# Minibinder design against the Lactiplantibacillus ribose operon repressor

The starting design was a 65-residue minibinder, modeled with its first helix and third strand lying against the ribose operon repressor from Lactiplantibacillus. All structures and binding effects described here came from computation, and none was tested experimentally.

Target sequence: MDTLPANSGSAGTIVLATDLQENQVRLIQEKLSNVVFIDTYYRNILADFVTMDNYQGAYEAGLYMLKKGYKKIGYVASDKLVANFTMRRQGFTDALATHHLEVNNQNFYMISPTELDPKGLNIHQIMGKNTPEAVFCEDDYIATRLIKSCLNAGIKIPEDLGIMGFDDIYEGTLLTPELTTIHVPIEQITNQAIRQLQGQVFDKNWAHQKTLIATKLISRQSL

Starting binder: SARELIQRVWRNRHDVTEESEEEAEVDEDGRLVRTRVSKLDGPDEPTYVITFPDPFPTEEERKKL

The two are predicted to dock like this:
Amino acid sequence: MDTLPANSGSAGTIVLATDLQENQVRLIQEKLSNVVFIDTYYRNILADFVTMDNYQGAYEAGLYMLKKGYKKIGYVASDKLVANFTMRRQGFTDALATHHLEVNNQNFYMISPTELDPKGLNIHQIMGKNTPEAVFCEDDYIATRLIKSCLNAGIKIPEDLGIMGFDDIYEGTLLTPELTTIHVPIEQITNQAIRQLQGQVFDKNWAHQKTLIATKLISRQSL
Amino acid sequence: SARELIQRVWRNRHDVTEESEEEAEVDEDGRLVRTRVSKLDGPDEPTYVITFPDPFPTEEERKKL
Repeated sequence: MDTLPANSGSAGTIVLATDLQENQVRLIQEKLSNVVFIDTYYRNILADFVTMDNYQGAYEAGLYMLKKGYKKIGYVASDKLVANFTMRRQGFTDALATHHLEVNNQNFYMISPTELDPKGLNIHQIMGKNTPEAVFCEDDYIATRLIKSCLNAGIKIPEDLGIMGFDDIYEGTLLTPELTTIHVPIEQITNQAIRQLQGQVFDKNWAHQKTLIATKLISRQSL
Repeated sequence: SARELIQRVWRNRHDVTEESEEEAEVDEDGRLVRTRVSKLDGPDEPTYVITFPDPFPTEEERKKL
């Protein structure tokens, strides 16, 4: 973020801000006159945001896993600092709490970027002495790699380990079993972001809008 | 279209091996002619920026791209 492109000769920008920290978002907002941030949310920045409802999506995932009868449930988190994941963790935690359950510390798994290669994924962290019945993966990038690693190790999904993700990426439909996940409505988020940018461009008194768009549970076979 | 461009960038944001930054198409005055994708350099993953021309394109103009 040391340098931003000049915005001269343009009407505005949309920033895919998934990995941006609050100070980086603030810097961009201060330098650009018309901007909408997608795929993040910062309550204390006076700017337009459009993203999915991370809390609601992960809450629904938690309730669904409980409905399937799972009790010993794990969480597979990314070690990347991403604002979306904070709300997903809270939503999932709150859902389990409605049934007086929690993710035990032994079933909370942190995945580094170097472990995301299926051959490098450390599956024995999950499939060991204290194996959970199912895991919620913080996104489909993790979930699809975990499924592939399990298949390569002869681990049966969902019979030996249920797996659920978040995003509904295309690759989740190319696996056997196909990935149960939370659908992020990228099309509707994109449409809304353009609408909010247009509002800034044409309304001198535009009040900034922070829009959360609901997700949808997609039931497949991995859970 | 502008919608399809944003969606494609979003779906492929982790692909760091197939990214060539296109030079902006500008007019004689240096003003942007069409919607453009650019990257902000970062230590780990790039941040994608979608820049809209001035005047802001109509819905019909966005569909052409």

Binder strand 3 paired backbone to backbone with the target strand running from A11 to L16. At its end, binder F56 rested on target L197, Q198, V201 and F202. From helix 1, binder W10 packed among target L16, I38, I186 and I189 and hydrogen-bonded to target D39. Each design below was compared with the parent sequence, meaning the best one up to that point.

## Strand 3 and the flanking helix

Taken together, R13V+L32N+V49T+F52L appeared to strongly disfavor binding. The model could no longer place the binder reliably. In the parent, R13 had touched target L16, L32 had hydrogen-bonded to target G9, V49 had covered target T13 and V15, and F52 had packed on target I14 and L197. Smaller or more polar side chains may have thinned this interface, though no single mutation could be blamed.

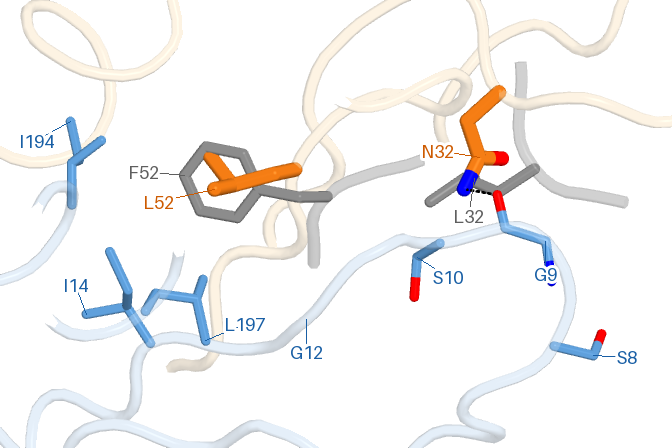
F52L and L32N near target G9, I14 and L197, with old side chains gray, new ones orange and target residues blue. Throughout, dashed lines are the polar contacts of just the one model drawn; the discussion ignores those that don't recur across predictions.

Introduced into the binder, R11P+F56I lowered the predicted affinity. Binder R11 lost its salt bridge to target E187, and proline also tends to disrupt a helix. I56 kept target A11, L197 and Q198 but fell short of V201 and F202, which the larger phenyl ring had reached.

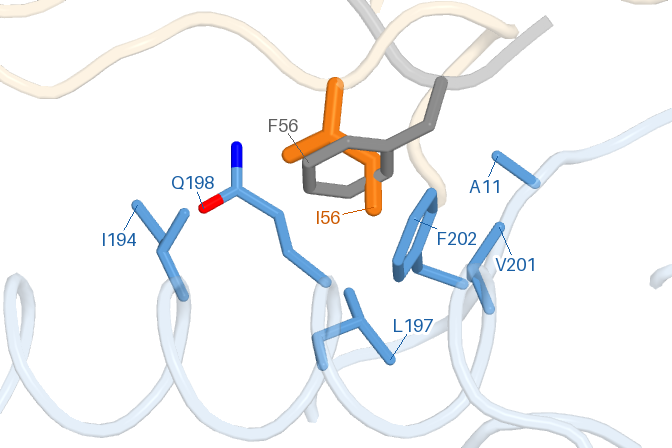
F56I beside target L197, Q198, V201 and F202.

Once R13Y+R31I+E45D+D54V was introduced, the modeled interaction weakened. The binder shifted, letting V54 pair with target G12 and pack on target I14 and L197. Y13 moved from target L16 to T18 and D19, I31 gave up target G9, and D45 no longer sat near the like-charged target D19. Some of this looked helpful, but binder I6 lost target I194 and binder T47 lost target L20.

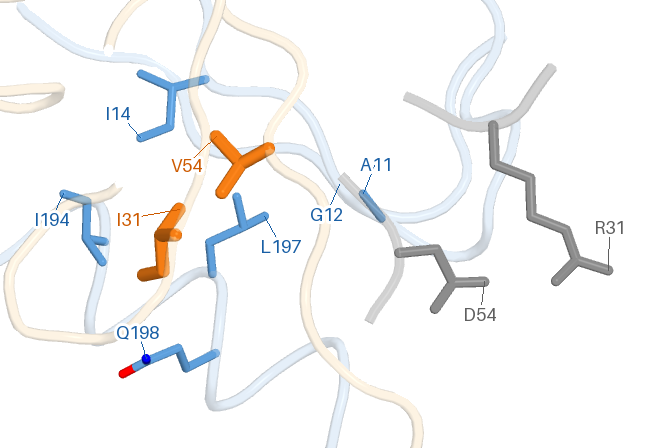
D54V and R31I near target G12, I14, I194 and L197, with the old binder laid onto the new pose.

As a set, I6V+V9I+I50V+F52I appeared to be binding-neutral, and the parent sequence stayed. I52 preserved the backbone bonds and the packing on target I14 and L197. V50 kept its backbone bond to target I14 but stopped packing on it, V6 traded target I194 for I14, and I9 settled against target L16. These conservative hydrophobic swaps seemed to offset one another.

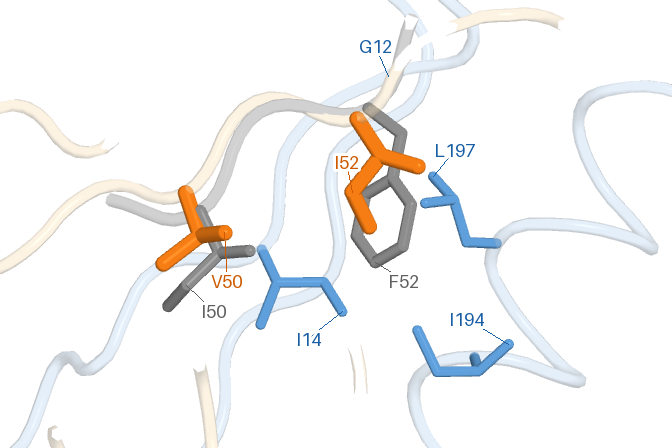
F52I and I50V beside target I14, I194 and L197.

## Strands 2 and 3 along the target's N-terminal segment

L32E+T51L severely compromised the predicted affinity, leaving no dependable pose. Binder L32 had made a backbone bond to target G9, and binder T51 had rested on target T13. A charge in place of leucine might have disturbed strand 2, but this pair alone could not separate the two effects.

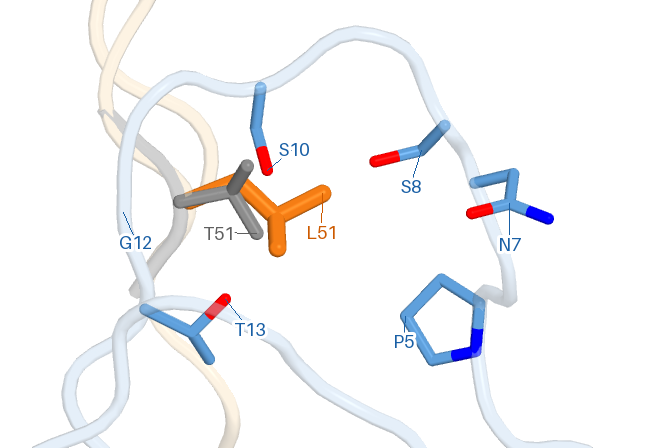
T51L near target P5, S10 and T13.

With I50P+T51L, the modeled interaction weakened sharply, again without a trustworthy pose. Binder I50 had both packed on target I14 and hydrogen-bonded to its backbone. Proline lacks an amide hydrogen and fits poorly within a β-strand, so it plausibly broke the pairing.

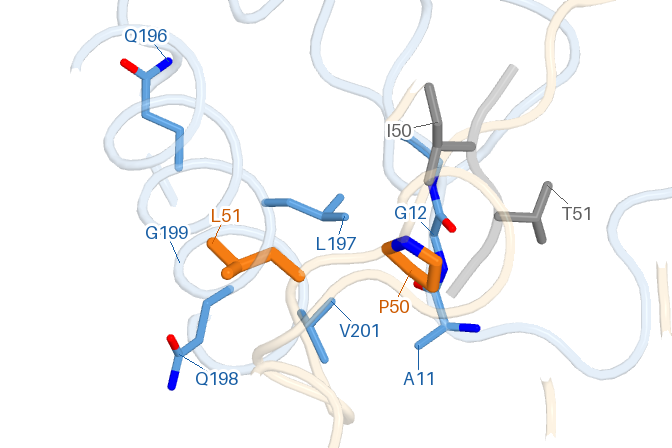
T51L and I50P near target A11, G12, T13 and L197, with the variant laid onto the earlier design's pose.

The pair F52M+F56V appeared to disfavor binding heavily. M52 still packed on target I14 and L197 but lost the backbone bond to target A11. V56 surrendered the ring's packing and made only a backbone bond to target Q198, while binder W10 lost its hydrogen bond to target D39. As with I56, a smaller residue seemed a poor match for this broad patch.

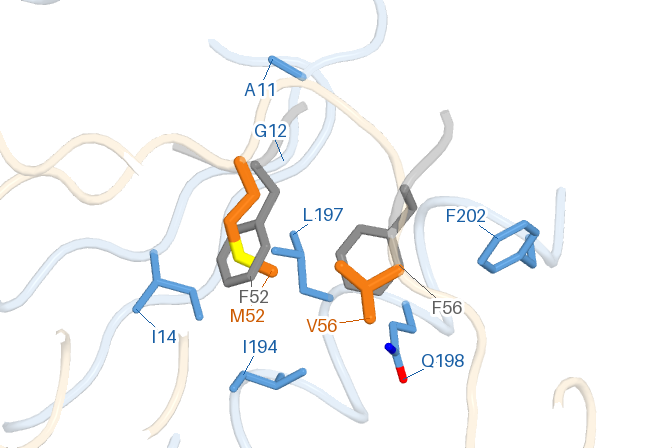
F52M and F56V beside target I14, L197, Q198 and F202.

Introducing L40I+T51L improved the predicted affinity, and this became the parent sequence. I40 packed on target L4 as leucine had, while L51 kept target T13 and also reached S10. Isoleucine favors strands, and leucine offers more nonpolar surface than threonine, so either could have helped. Since T51L was accepted here, L32E and I50P became the likelier causes of the earlier losses.

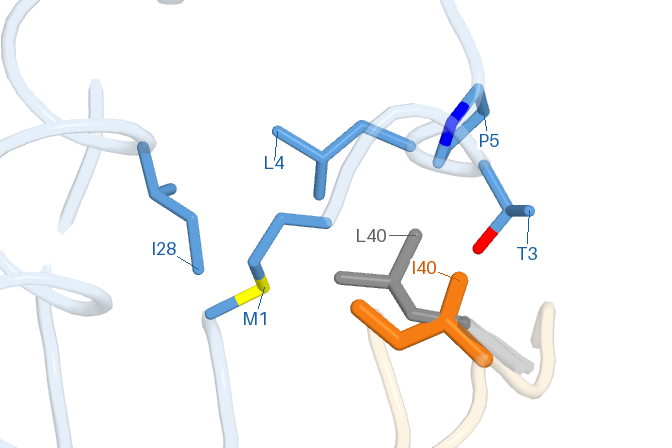
L40I beside target T3, L4, P5 and I28.

## The end of strand 3 and its register

Once D54I+P55W was added, the modeled interaction strengthened, and both mutations were carried forward. Binder D54 had only rested on target A11, whereas I54 paired with target G12 and packed on target I14 and L197. W55 covered target A11, where proline had made no lasting contact.

The strand had slid by two residues, so binder I50 now paired with target L16, and binder I40 moved onto target Q24 and L27. Replacing a charge with a hydrophobe probably suited the nonpolar site that F52 had occupied. However, V54 had made the same contacts in a design that fared worse, so the accompanying mutations likely mattered too.

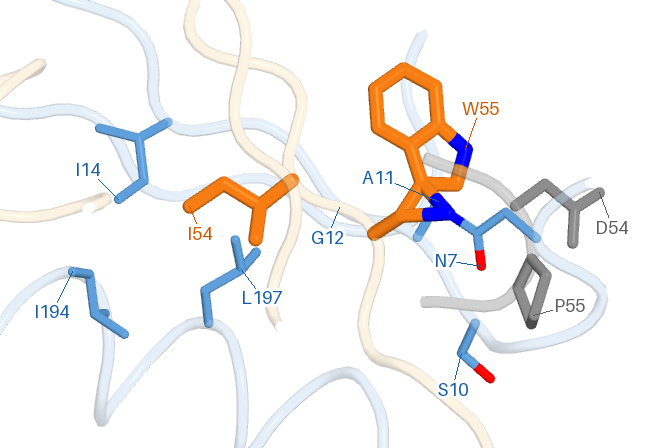
D54I and P55W near target A11, G12, I14 and L197, with the old binder laid onto the new pose.

In combination, I40L+I50P appeared to strongly disfavor binding, and no credible pose emerged. Binder I40 had been packing on target Q24, L27 and I28, and binder I50 had been paired with target L16. Leucine at 40 had been tolerated in the starting design, making the proline the stronger suspect.

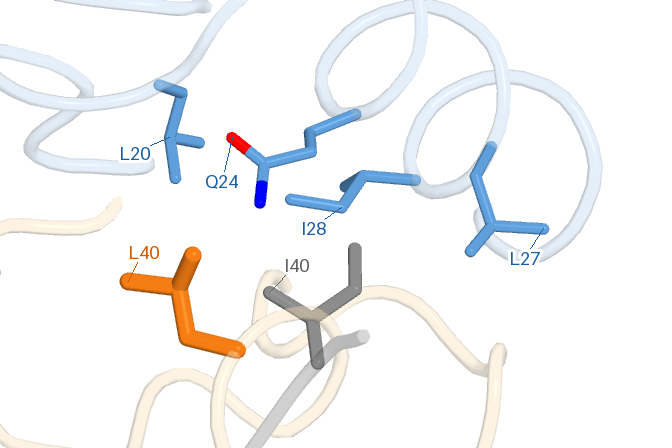
I40L near target L20, Q24, L27 and I28, with the variant laid onto the earlier design's pose.

## Polar contacts and strand packing

H14R+A24P+S38V+P53D raised the predicted affinity and gave a new parent sequence. Binder R14 kept histidine's packing on target Y141, and its long, positive side chain added a salt bridge to target D139. D53 hydrogen-bonded to target T13, which proline had only grazed. P24 and V38 made no persistent target contact, so any contribution was probably indirect. The new polar pairs offered a reasonable explanation, though neither was tested alone.

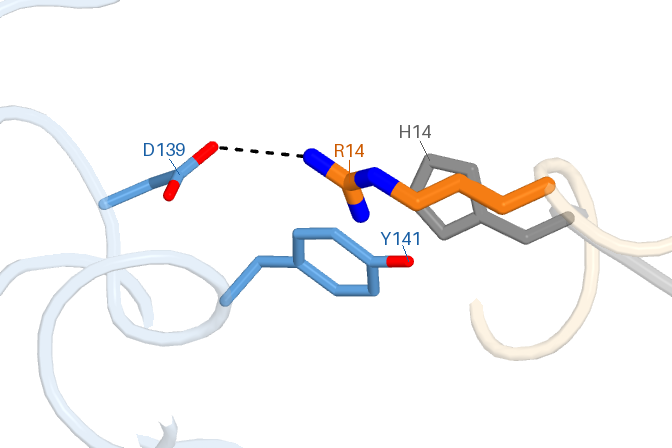
H14R beside target D139 and Y141.

With R14E+P24G+L51F+I54A in place, the modeled interaction weakened. E14 lost target D139 and Y141, as might be expected of an acid near another acid. A54 maintained backbone pairing but was too short to pack on target I14 and L197, and G24 remained out of contact. F51 extended beyond target T13 and V15 to target L4, I28 and L32, apparently without making up for the losses.

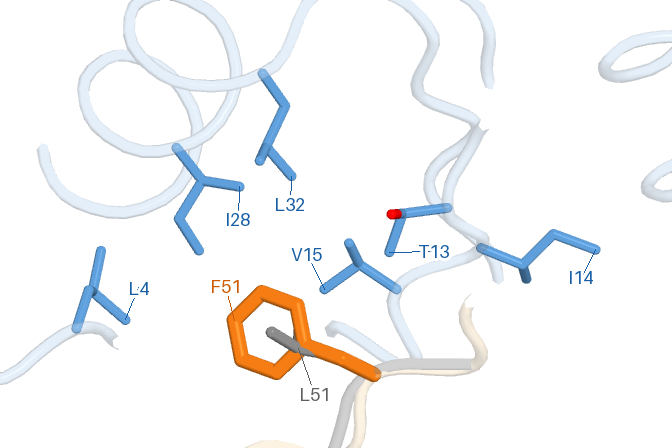
L51F among target L4, T13, V15, I28 and L32.

## Mid-strand pairing and helix 1

Tried again on this parent, I40L+I50P appeared highly unfavorable for binding. The binder adopted a different pose, with P50 leaving target L16 for S10 and A11. L40 left target Q24 and merely brushed target A11, V201 and F202. The proline seemed incompatible with the parent's strand alignment.

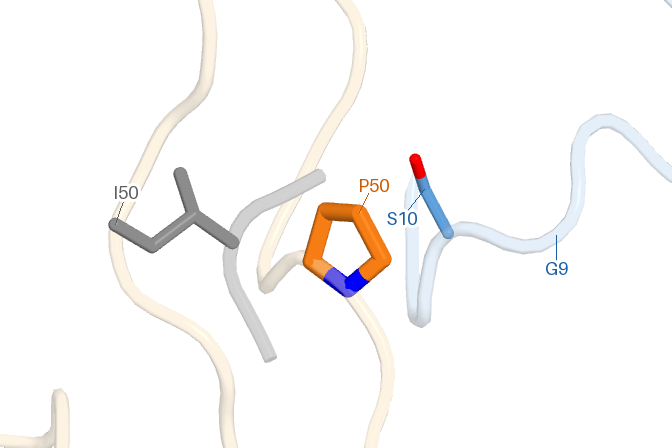
I50P near target G9 and S10, with the old binder laid onto the new pose.

Introduced into the binder, Q7L+R31I left the predicted affinity about the same, and the parent was retained. L7 packed on target I186 and E187 just as glutamine had, suggesting that a polar tip was unnecessary there. I31, like the arginine before it, only skimmed target I194.

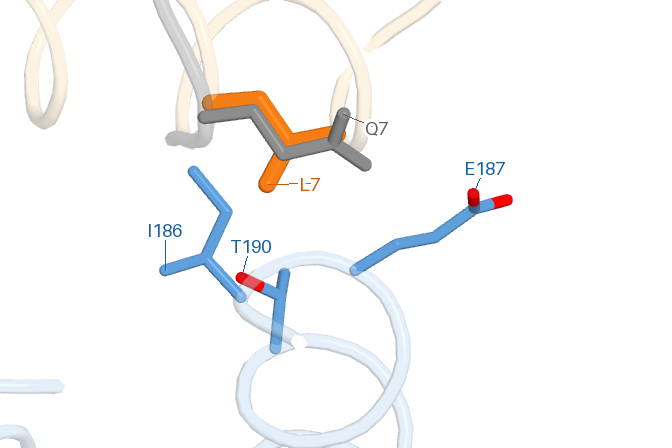
Q7L beside target I186, E187 and T190.

Once G42N+I50P was introduced, the modeled interaction became far weaker. N42 lost the loop glycine's faint contact with target Q24. The binder again changed pose, with P50 at target S10 and A11 instead of L16, which pointed to the proline as the common cause.

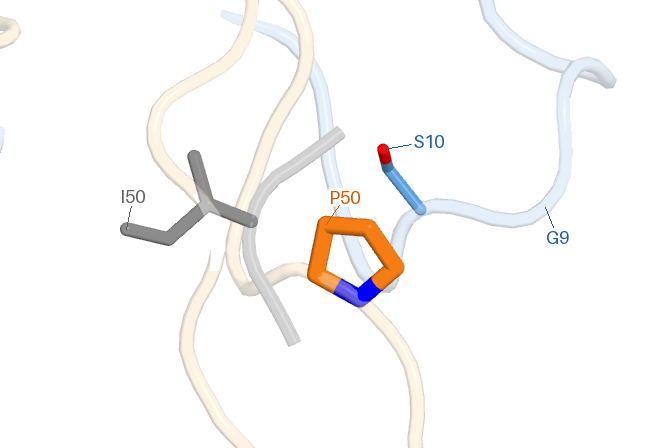
I50P by target G9 and S10, with the old binder overlaid on the new pose.

Together, Q7L+I50P appeared to disfavor binding severely. P50 moved to target S10 and A11 once more, and L7 lost target I186 and E187. Because Q7L had been tolerated alongside R31I, that loss most likely followed from disrupted strand pairing.

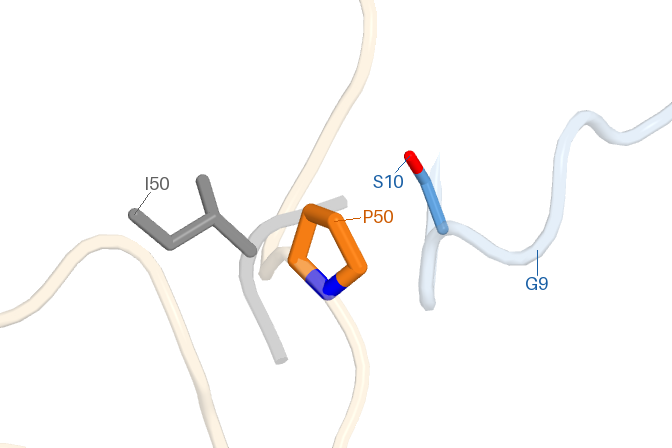
I50P next to target G9 and S10, with the old binder superimposed on the new pose.

## The aromatic and hydrophobic anchors

W10F+L51I+I54Y+F56Y greatly reduced the predicted affinity. F10 retained tryptophan's packing but, lacking the indole NH, could not hydrogen-bond to target D39. I51 exchanged target V15 for P5. The bulkier Y54 added target I194, while Y56 lost target I194, L197 and Q198 along with the backbone bond to target S10. The neighboring tyrosines may have crowded each other, although the four effects could not be separated.

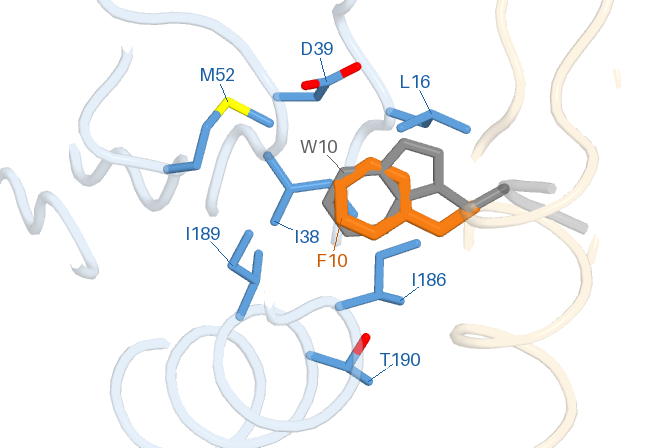
W10F among target L16, I38, D39, I186 and I189.

## What the target asks of a binder

The best design combined L40I+T51L, D54I+P55W and H14R+A24P+S38V+P53D. It had a confidently modeled interface and was predicted to bind far better than the starting design.

Final binder: SARELIQRVWRNRRDVTEESEEEPEVDEDGRLVRTRVVKIDGPDEPTYVILFDIWFPTEEERKKL

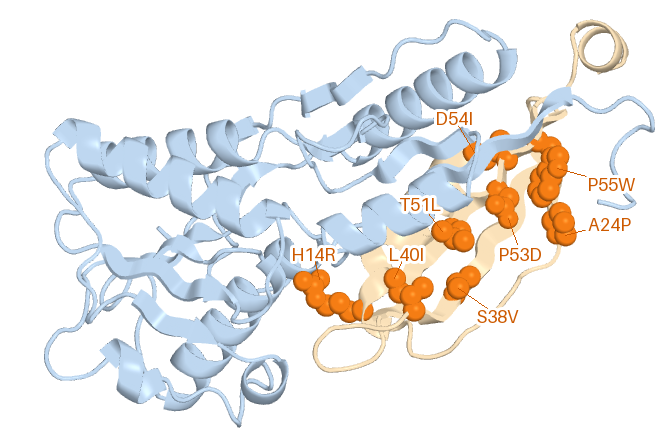
The whole final complex, with the target pale blue, the binder pale orange and side chains that differ from the start as orange spheres.

The predictions favored an unbroken binder strand paired along target S10 to L16, with hydrophobic side chains at binder positions 50, 51, 52 and 54. Isoleucine at 54 suited target I14 and L197, and phenylalanine at 56 covered the target helix from I194 to F202. Aspartate at 53 met target T13, tryptophan at 55 covered target A11, and isoleucine at 40 rested on target Q24.

On binder helix 1, the models favored tryptophan at 10 for both packing and its bond to target D39, and arginine at 14 for target D139 and Y141. Binder R3 and I6 lay against target T190, while position 7 accepted glutamine or leucine.

The clearest thing to avoid was proline at binder position 50, which always accompanied a large predicted loss. Smaller residues or tyrosine at 54 and 56, phenylalanine at 10, proline at 11, glutamate at 14 and polar residues at 32 also appeared only in poorer designs. All were tried alongside other mutations, so their individual costs remain inferences.